Fitting a two-helix minibinder to a phage tail assembly chaperone

One tyrosine on our target, a phage tail assembly chaperone from Lactobacillaceae, touches both helices of the 64-residue starting binder. We follow substitutions in that binder, comparing each design with the incumbent, the best so far. Every structure and outcome here is computed, with no experimental confirmation.

Target, possibly one domain of the protein: MKIKVKQLGNKSYQVKLSNRNMRSALETQLSLAKFDDMDEDTSWIEQNKQVLATLDMMLDFIREILKLTDKENEKLQELEYQETIEITNYIIARMNGMSDEDLKKAQEVDAQKSSARSGDLGTAEPA

Starting binder: MSKEEAIEEYARLMSANRELARRMKEEAEDDDPGSERNWQRIAIVILRILHAMIKFLIELRLSQ

Here is the predicted structure of the unmutated complex.
């Protein structure tokens, strides 16, 4: 499977749906699952440690899946938090069967909702 | 679940994350006391939404 990550440039990356790569995606998902079970009484320091651990897991996932060179990994390290989230999400979506066309349709649906009225579904209320 | 239903749910979660990313940028540029705690809260909610999106994608893949 070939993917392009705009935040890293115009290079096309070959991503195999190997057992190693699928395991790496599942490990990333399991790290994220910890936030579903996080107690409201968890200290601010412990919450921050979990955020940092998950960020590191996502950066490792991206580097491993795309087989980044040291120079490309340095570029990845300089990205913003949200850019890392977007790359992780994009790679996992593609690994799980969404095409670039499917993701474009999702962006179009999202733009349409933003124009008409946001918040029509009761589940878009994080914060 | 159909692929079209999955795209719509993915779009809903994408929209929530995009709005939170916009708020996070505002907090990162703000020097007020508490902006760091607000940034952290938003960062955690983004991770919860990302997890929901990934769970959804895995369910879609396993149902095919």

Problem: Is K55I a neutral change for predicted binding?

Solution: No, it is strongly detrimental. In the binder's second helix, lysine and isoleucine alike only graze target Q29. The substitution removes a positive charge near target D36, but the contacts do not explain so large a loss.

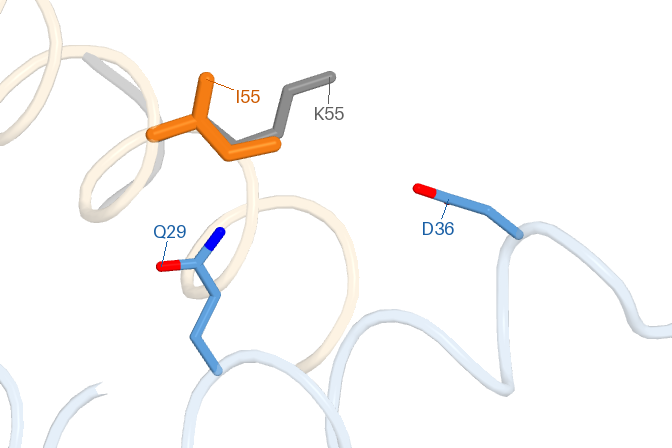
K55I beside target Q29 and D36, with the old side chain gray, the new one orange and target residues blue. Here and below, any dashes link polar atoms that lie close in one sampled model; the discussion ignores those that don't recur across predictions.

Problem: Does I7D improve predicted recognition of the target?

Solution: No, recognition worsens sharply. I7, in the first helix, rests against target D102, K105 and A106, while the aspartate cannot be placed with confidence. Swapping a hydrophobic side chain for an acid beside another acid plausibly causes the loss.

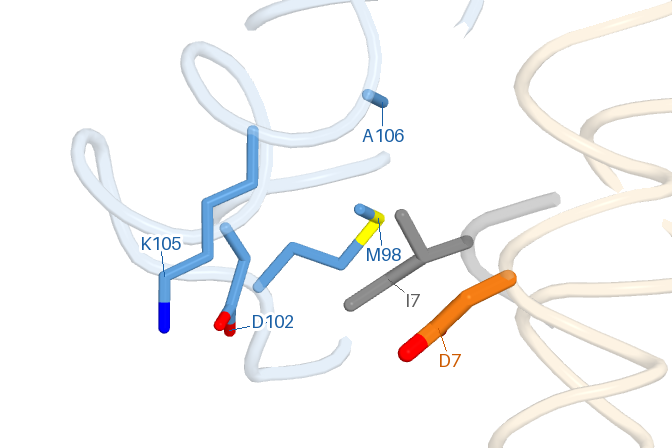
I7D with target M98, D102, K105 and A106.

Problem: Does Y10R damage the modelled interface?

Solution: Yes, binding likely suffers. This first-helix tyrosine hydrogen bonds to target N89 and lies against N89, A93, M98 and L103. Arginine keeps the bond but gives up packing with N89 and A93. A long, charged side chain may be uncomfortable in this partly hydrophobic spot.

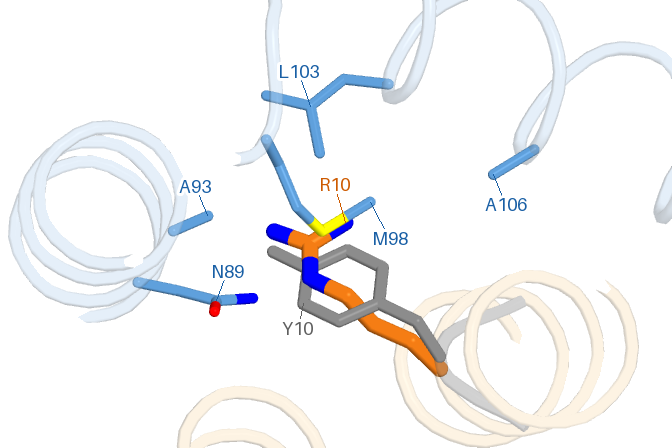
Y10R with target N89, A93, M98, L103 and A106.

Problem: Is H51N predicted to strengthen binding?

Solution: No, it is probably neutral. H51, in the second helix, touches target Q29, L32 and A33 and hydrogen bonds to D36. Asparagine keeps that bond and turns the Q29 contact into another, so a small amide seems an adequate replacement. The starting binder remains the incumbent.

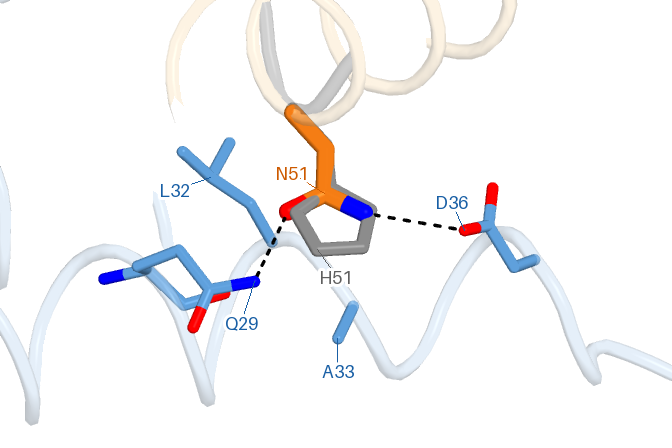
H51N with target Q29, L32, A33 and D36.

Problem: Does A43T leave predicted binding unchanged?

Solution: No, it is detrimental. The binder's A43 sits against target Y81, with a hydrogen bond involving the backbone. Threonine still touches the ring, but the bond disappears, as does the contact between binder M24 and Y81. A branched side chain probably crowds this close approach.

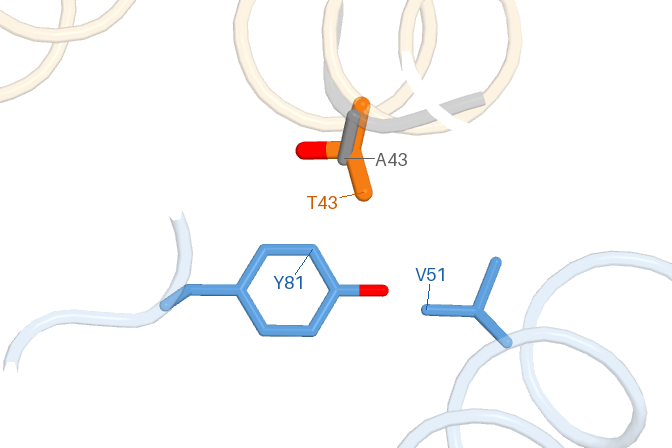
A43T with target V51 and Y81.

Problem: Does L47M give better recognition in the model?

Solution: No, recognition worsens. L47 anchors the second helix in a largely hydrophobic pocket of target L32, F35, V51, T54, M58 and Y81. Methionine reaches target L55 but lets go of V51 and Y81, and binder A43 also loses Y81. The pocket appears to suit leucine's branched shape better.

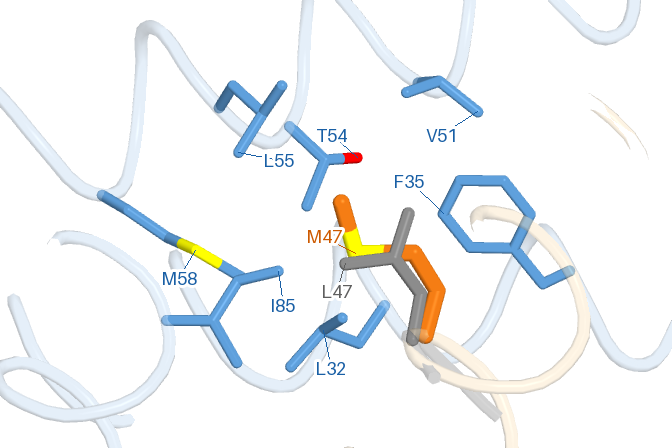
L47M with target L32, F35, V51, T54, L55, M58 and I85.

Problem: Is M24Y expected to harm the interface?

Solution: Yes, binding likely suffers. Both side chains reach target Y81 from the first helix, so the larger ring earns no new partner, while binder Y10 loses target A93. Flexible methionine may fit more easily, though the contacts say little about why.

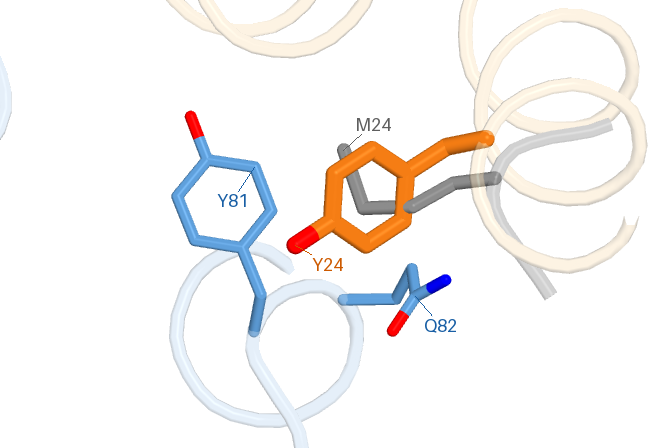
M24Y with target Y81 and Q82.

Problem: Is I46E/L50F likely to strengthen binding?

Solution: No, the pair is predicted to be neutral. In the second helix, glutamate keeps isoleucine's contact with target I85 and adds a hydrogen bond to Q82. Phenylalanine retains leucine's partners, target L32, I85 and N89, and adds M58 and T88. However, binder A43 loses target Y81, and binder I44 loses V51. Gains and losses may cancel, and the incumbent stays.

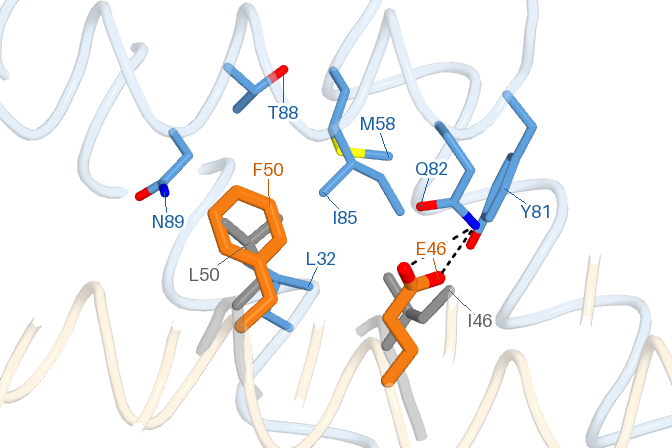
I46E/L50F with target L32, M58, Y81, Q82, I85, T88 and N89.

Problem: Is H51L neutral as far as modelled binding goes?

Solution: No, it is detrimental. Leucine touches target L32, A33 and D36, but loses Q29 and cannot hydrogen bond through its side chain. Since histidine and asparagine both bond to D36 and fare alike, that polar link is probably what matters.

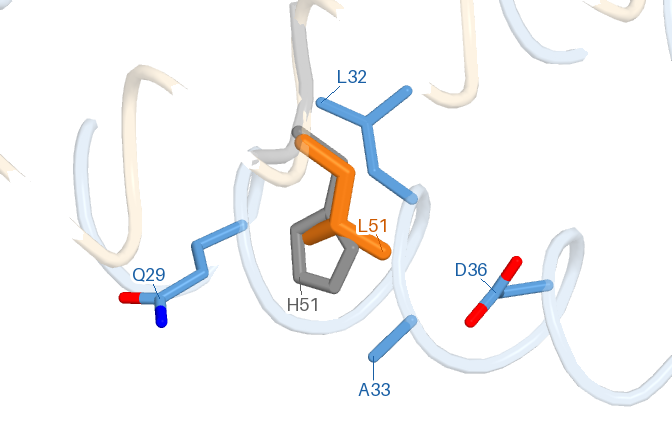
H51L with target Q29, L32, A33 and D36.

Problem: Does Q40L confer improved recognition in the prediction?

Solution: Yes, recognition improves. Q40, early in the second helix, touches target W44 and hydrogen bonds to it. Leucine gives up the bond but nestles among target W44, Q47, N48 and V51. Covering more of this patch with a nonpolar side chain apparently outweighs the lost bond. This design becomes the incumbent.

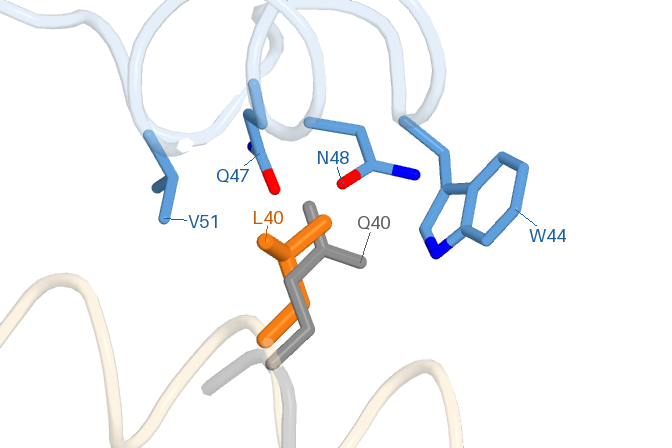
Q40L with target W44, Q47, N48 and V51.

Problem: Does I46L/I54R hurt the predicted interface?

Solution: Yes, binding likely suffers. Leucine at 46 keeps target I85 but loses Y81. Arginine at 54 retains isoleucine's contacts with target Q29 and I92 and hydrogen bonds to the backbone of A25. Elsewhere, the bonds from binder Y10 to target N89 and from binder A43 to target Y81 vanish. Those losses may matter, but neither substitution can be singled out.

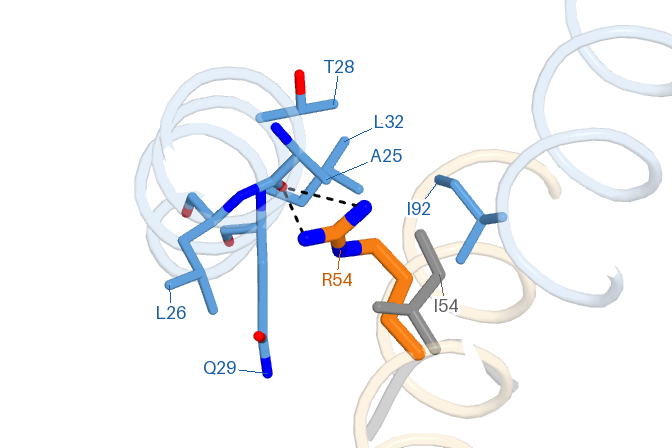
I54R with target A25, L26, T28, Q29, L32 and I92.

Problem: Should we expect A6L/L60F to strengthen binding?

Solution: Yes, that is the prediction. Position 6 has no consistent target contact before or after. Near the end of the second helix, L60 has none either, whereas phenylalanine reaches G97 and M98 in a target loop. The ring is a plausible source of the gain, though the two substitutions are not tested apart. Both join Q40L in the new incumbent.

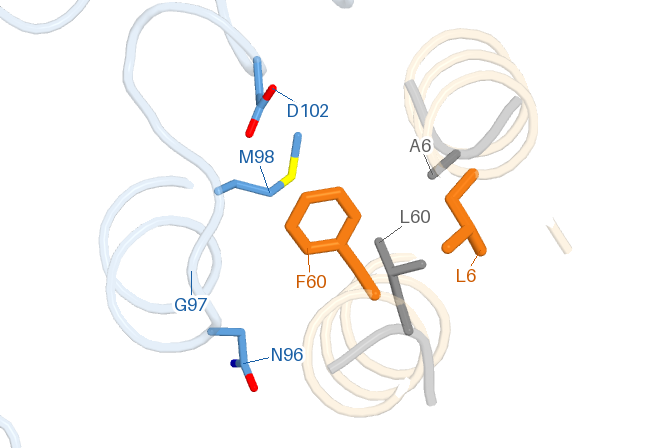
A6L/L60F with target N96, G97, M98 and D102.

Problem: Is E36D/K55Q a neutral change in the model?

Solution: Yes, neutral, so the incumbent stays. Either acid at binder position 36 only brushes target W44. In the incumbent, K55 forms a salt bridge with target D36, which glutamine gives up for a faint touch on Q29. The bridge seems dispensable here, so lost charge alone is a doubtful explanation for K55I; keeping the position polar may count for more.

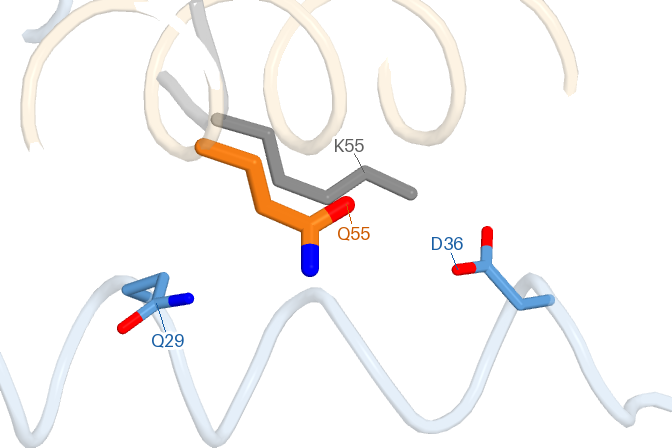
K55Q with target Q29 and D36.

Problem: Does Y10H/A11L improve computed recognition?

Solution: No, recognition is essentially unaffected. Histidine keeps the hydrogen bond to target N89 but sheds tyrosine's packing with N89, M98, L103 and A106. Leucine at 11 keeps target A106 and loses V109. Binder I7 trades target A106 for M98, and binder R18 switches its salt bridge from target D110 to E86. The incumbent is unchanged.

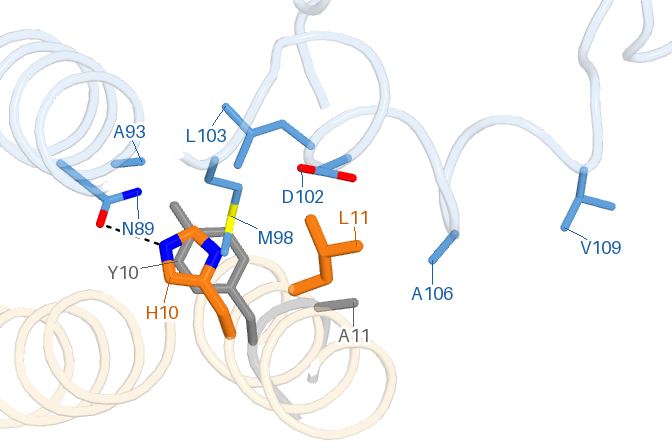
Y10H/A11L with target N89, A93, M98, D102, L103, A106 and V109.

Problem: Does Y10H alone damage the modelled interface?

Solution: No, it likely benefits binding, and it joins the incumbent. Histidine again keeps only the bond to target N89. Binder I7 gains target M98 while holding A106, binder M14 reaches target N89, and binder R18 again pairs with target E86. A smaller ring may let the first helix settle differently, which long arginine might not allow. The comparison also suggests that A11L cancels the benefit, perhaps through its bulk against target A106.

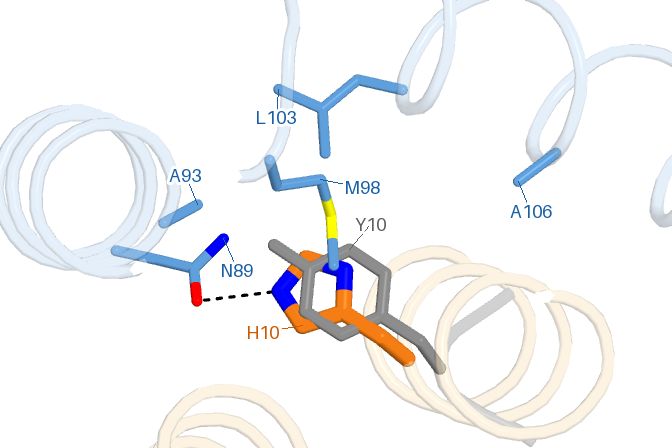
Y10H with target N89, A93, M98, L103 and A106.

Problem: Is E36A expected to strengthen binding?

Solution: No, it is probably neutral. Glutamate and alanine both make only glancing contact with target W44, so this binder position appears to contribute little. The incumbent keeps E36.

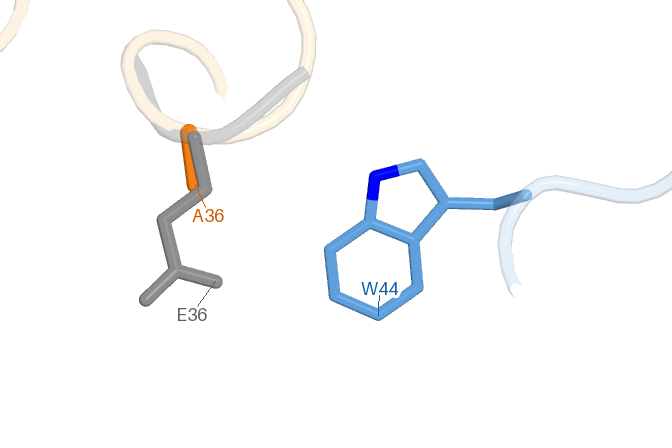
E36A with target W44.

The best design overall carries A6L/Y10H/Q40L/L60F. Its modelled interface is confident, and its predicted binding is far better than the starting binder's.

Final binder: MSKEELIEEHARLMSANRELARRMKEEAEDDDPGSERNWLRIAIVILRILHAMIKFLIEFRLSQ

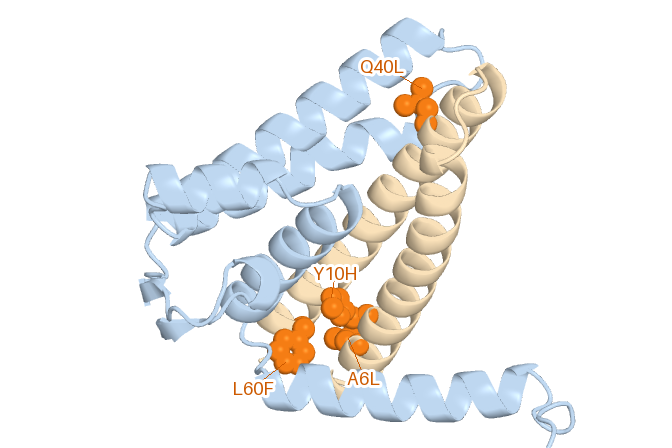
The final complex, with the target pale blue, the binder pale orange and side chains that differ from the start as orange spheres.

The predictions favor a closely fitted, mostly hydrophobic second helix. On the binder, that means leucine at 40 beside target W44, a small alanine at 43 against target Y81, and leucine at 47 in the pocket around target L32 and F35. Phenylalanine at 60, over target G97 and M98, is favored in combination with L6. Position 51 does best with a hydrogen bond partner for target D36, position 55 with a polar side chain, and position 36 is permissive.

On the first helix, the predictions favor hydrophobic I7, a compact histidine at 10 bonded to target N89, small A11 and flexible M24. They disfavor an acid at 7, arginine at 10, extra bulk at 11, 24 or 43, methionine at 47, and aliphatic replacements at 51 or 55.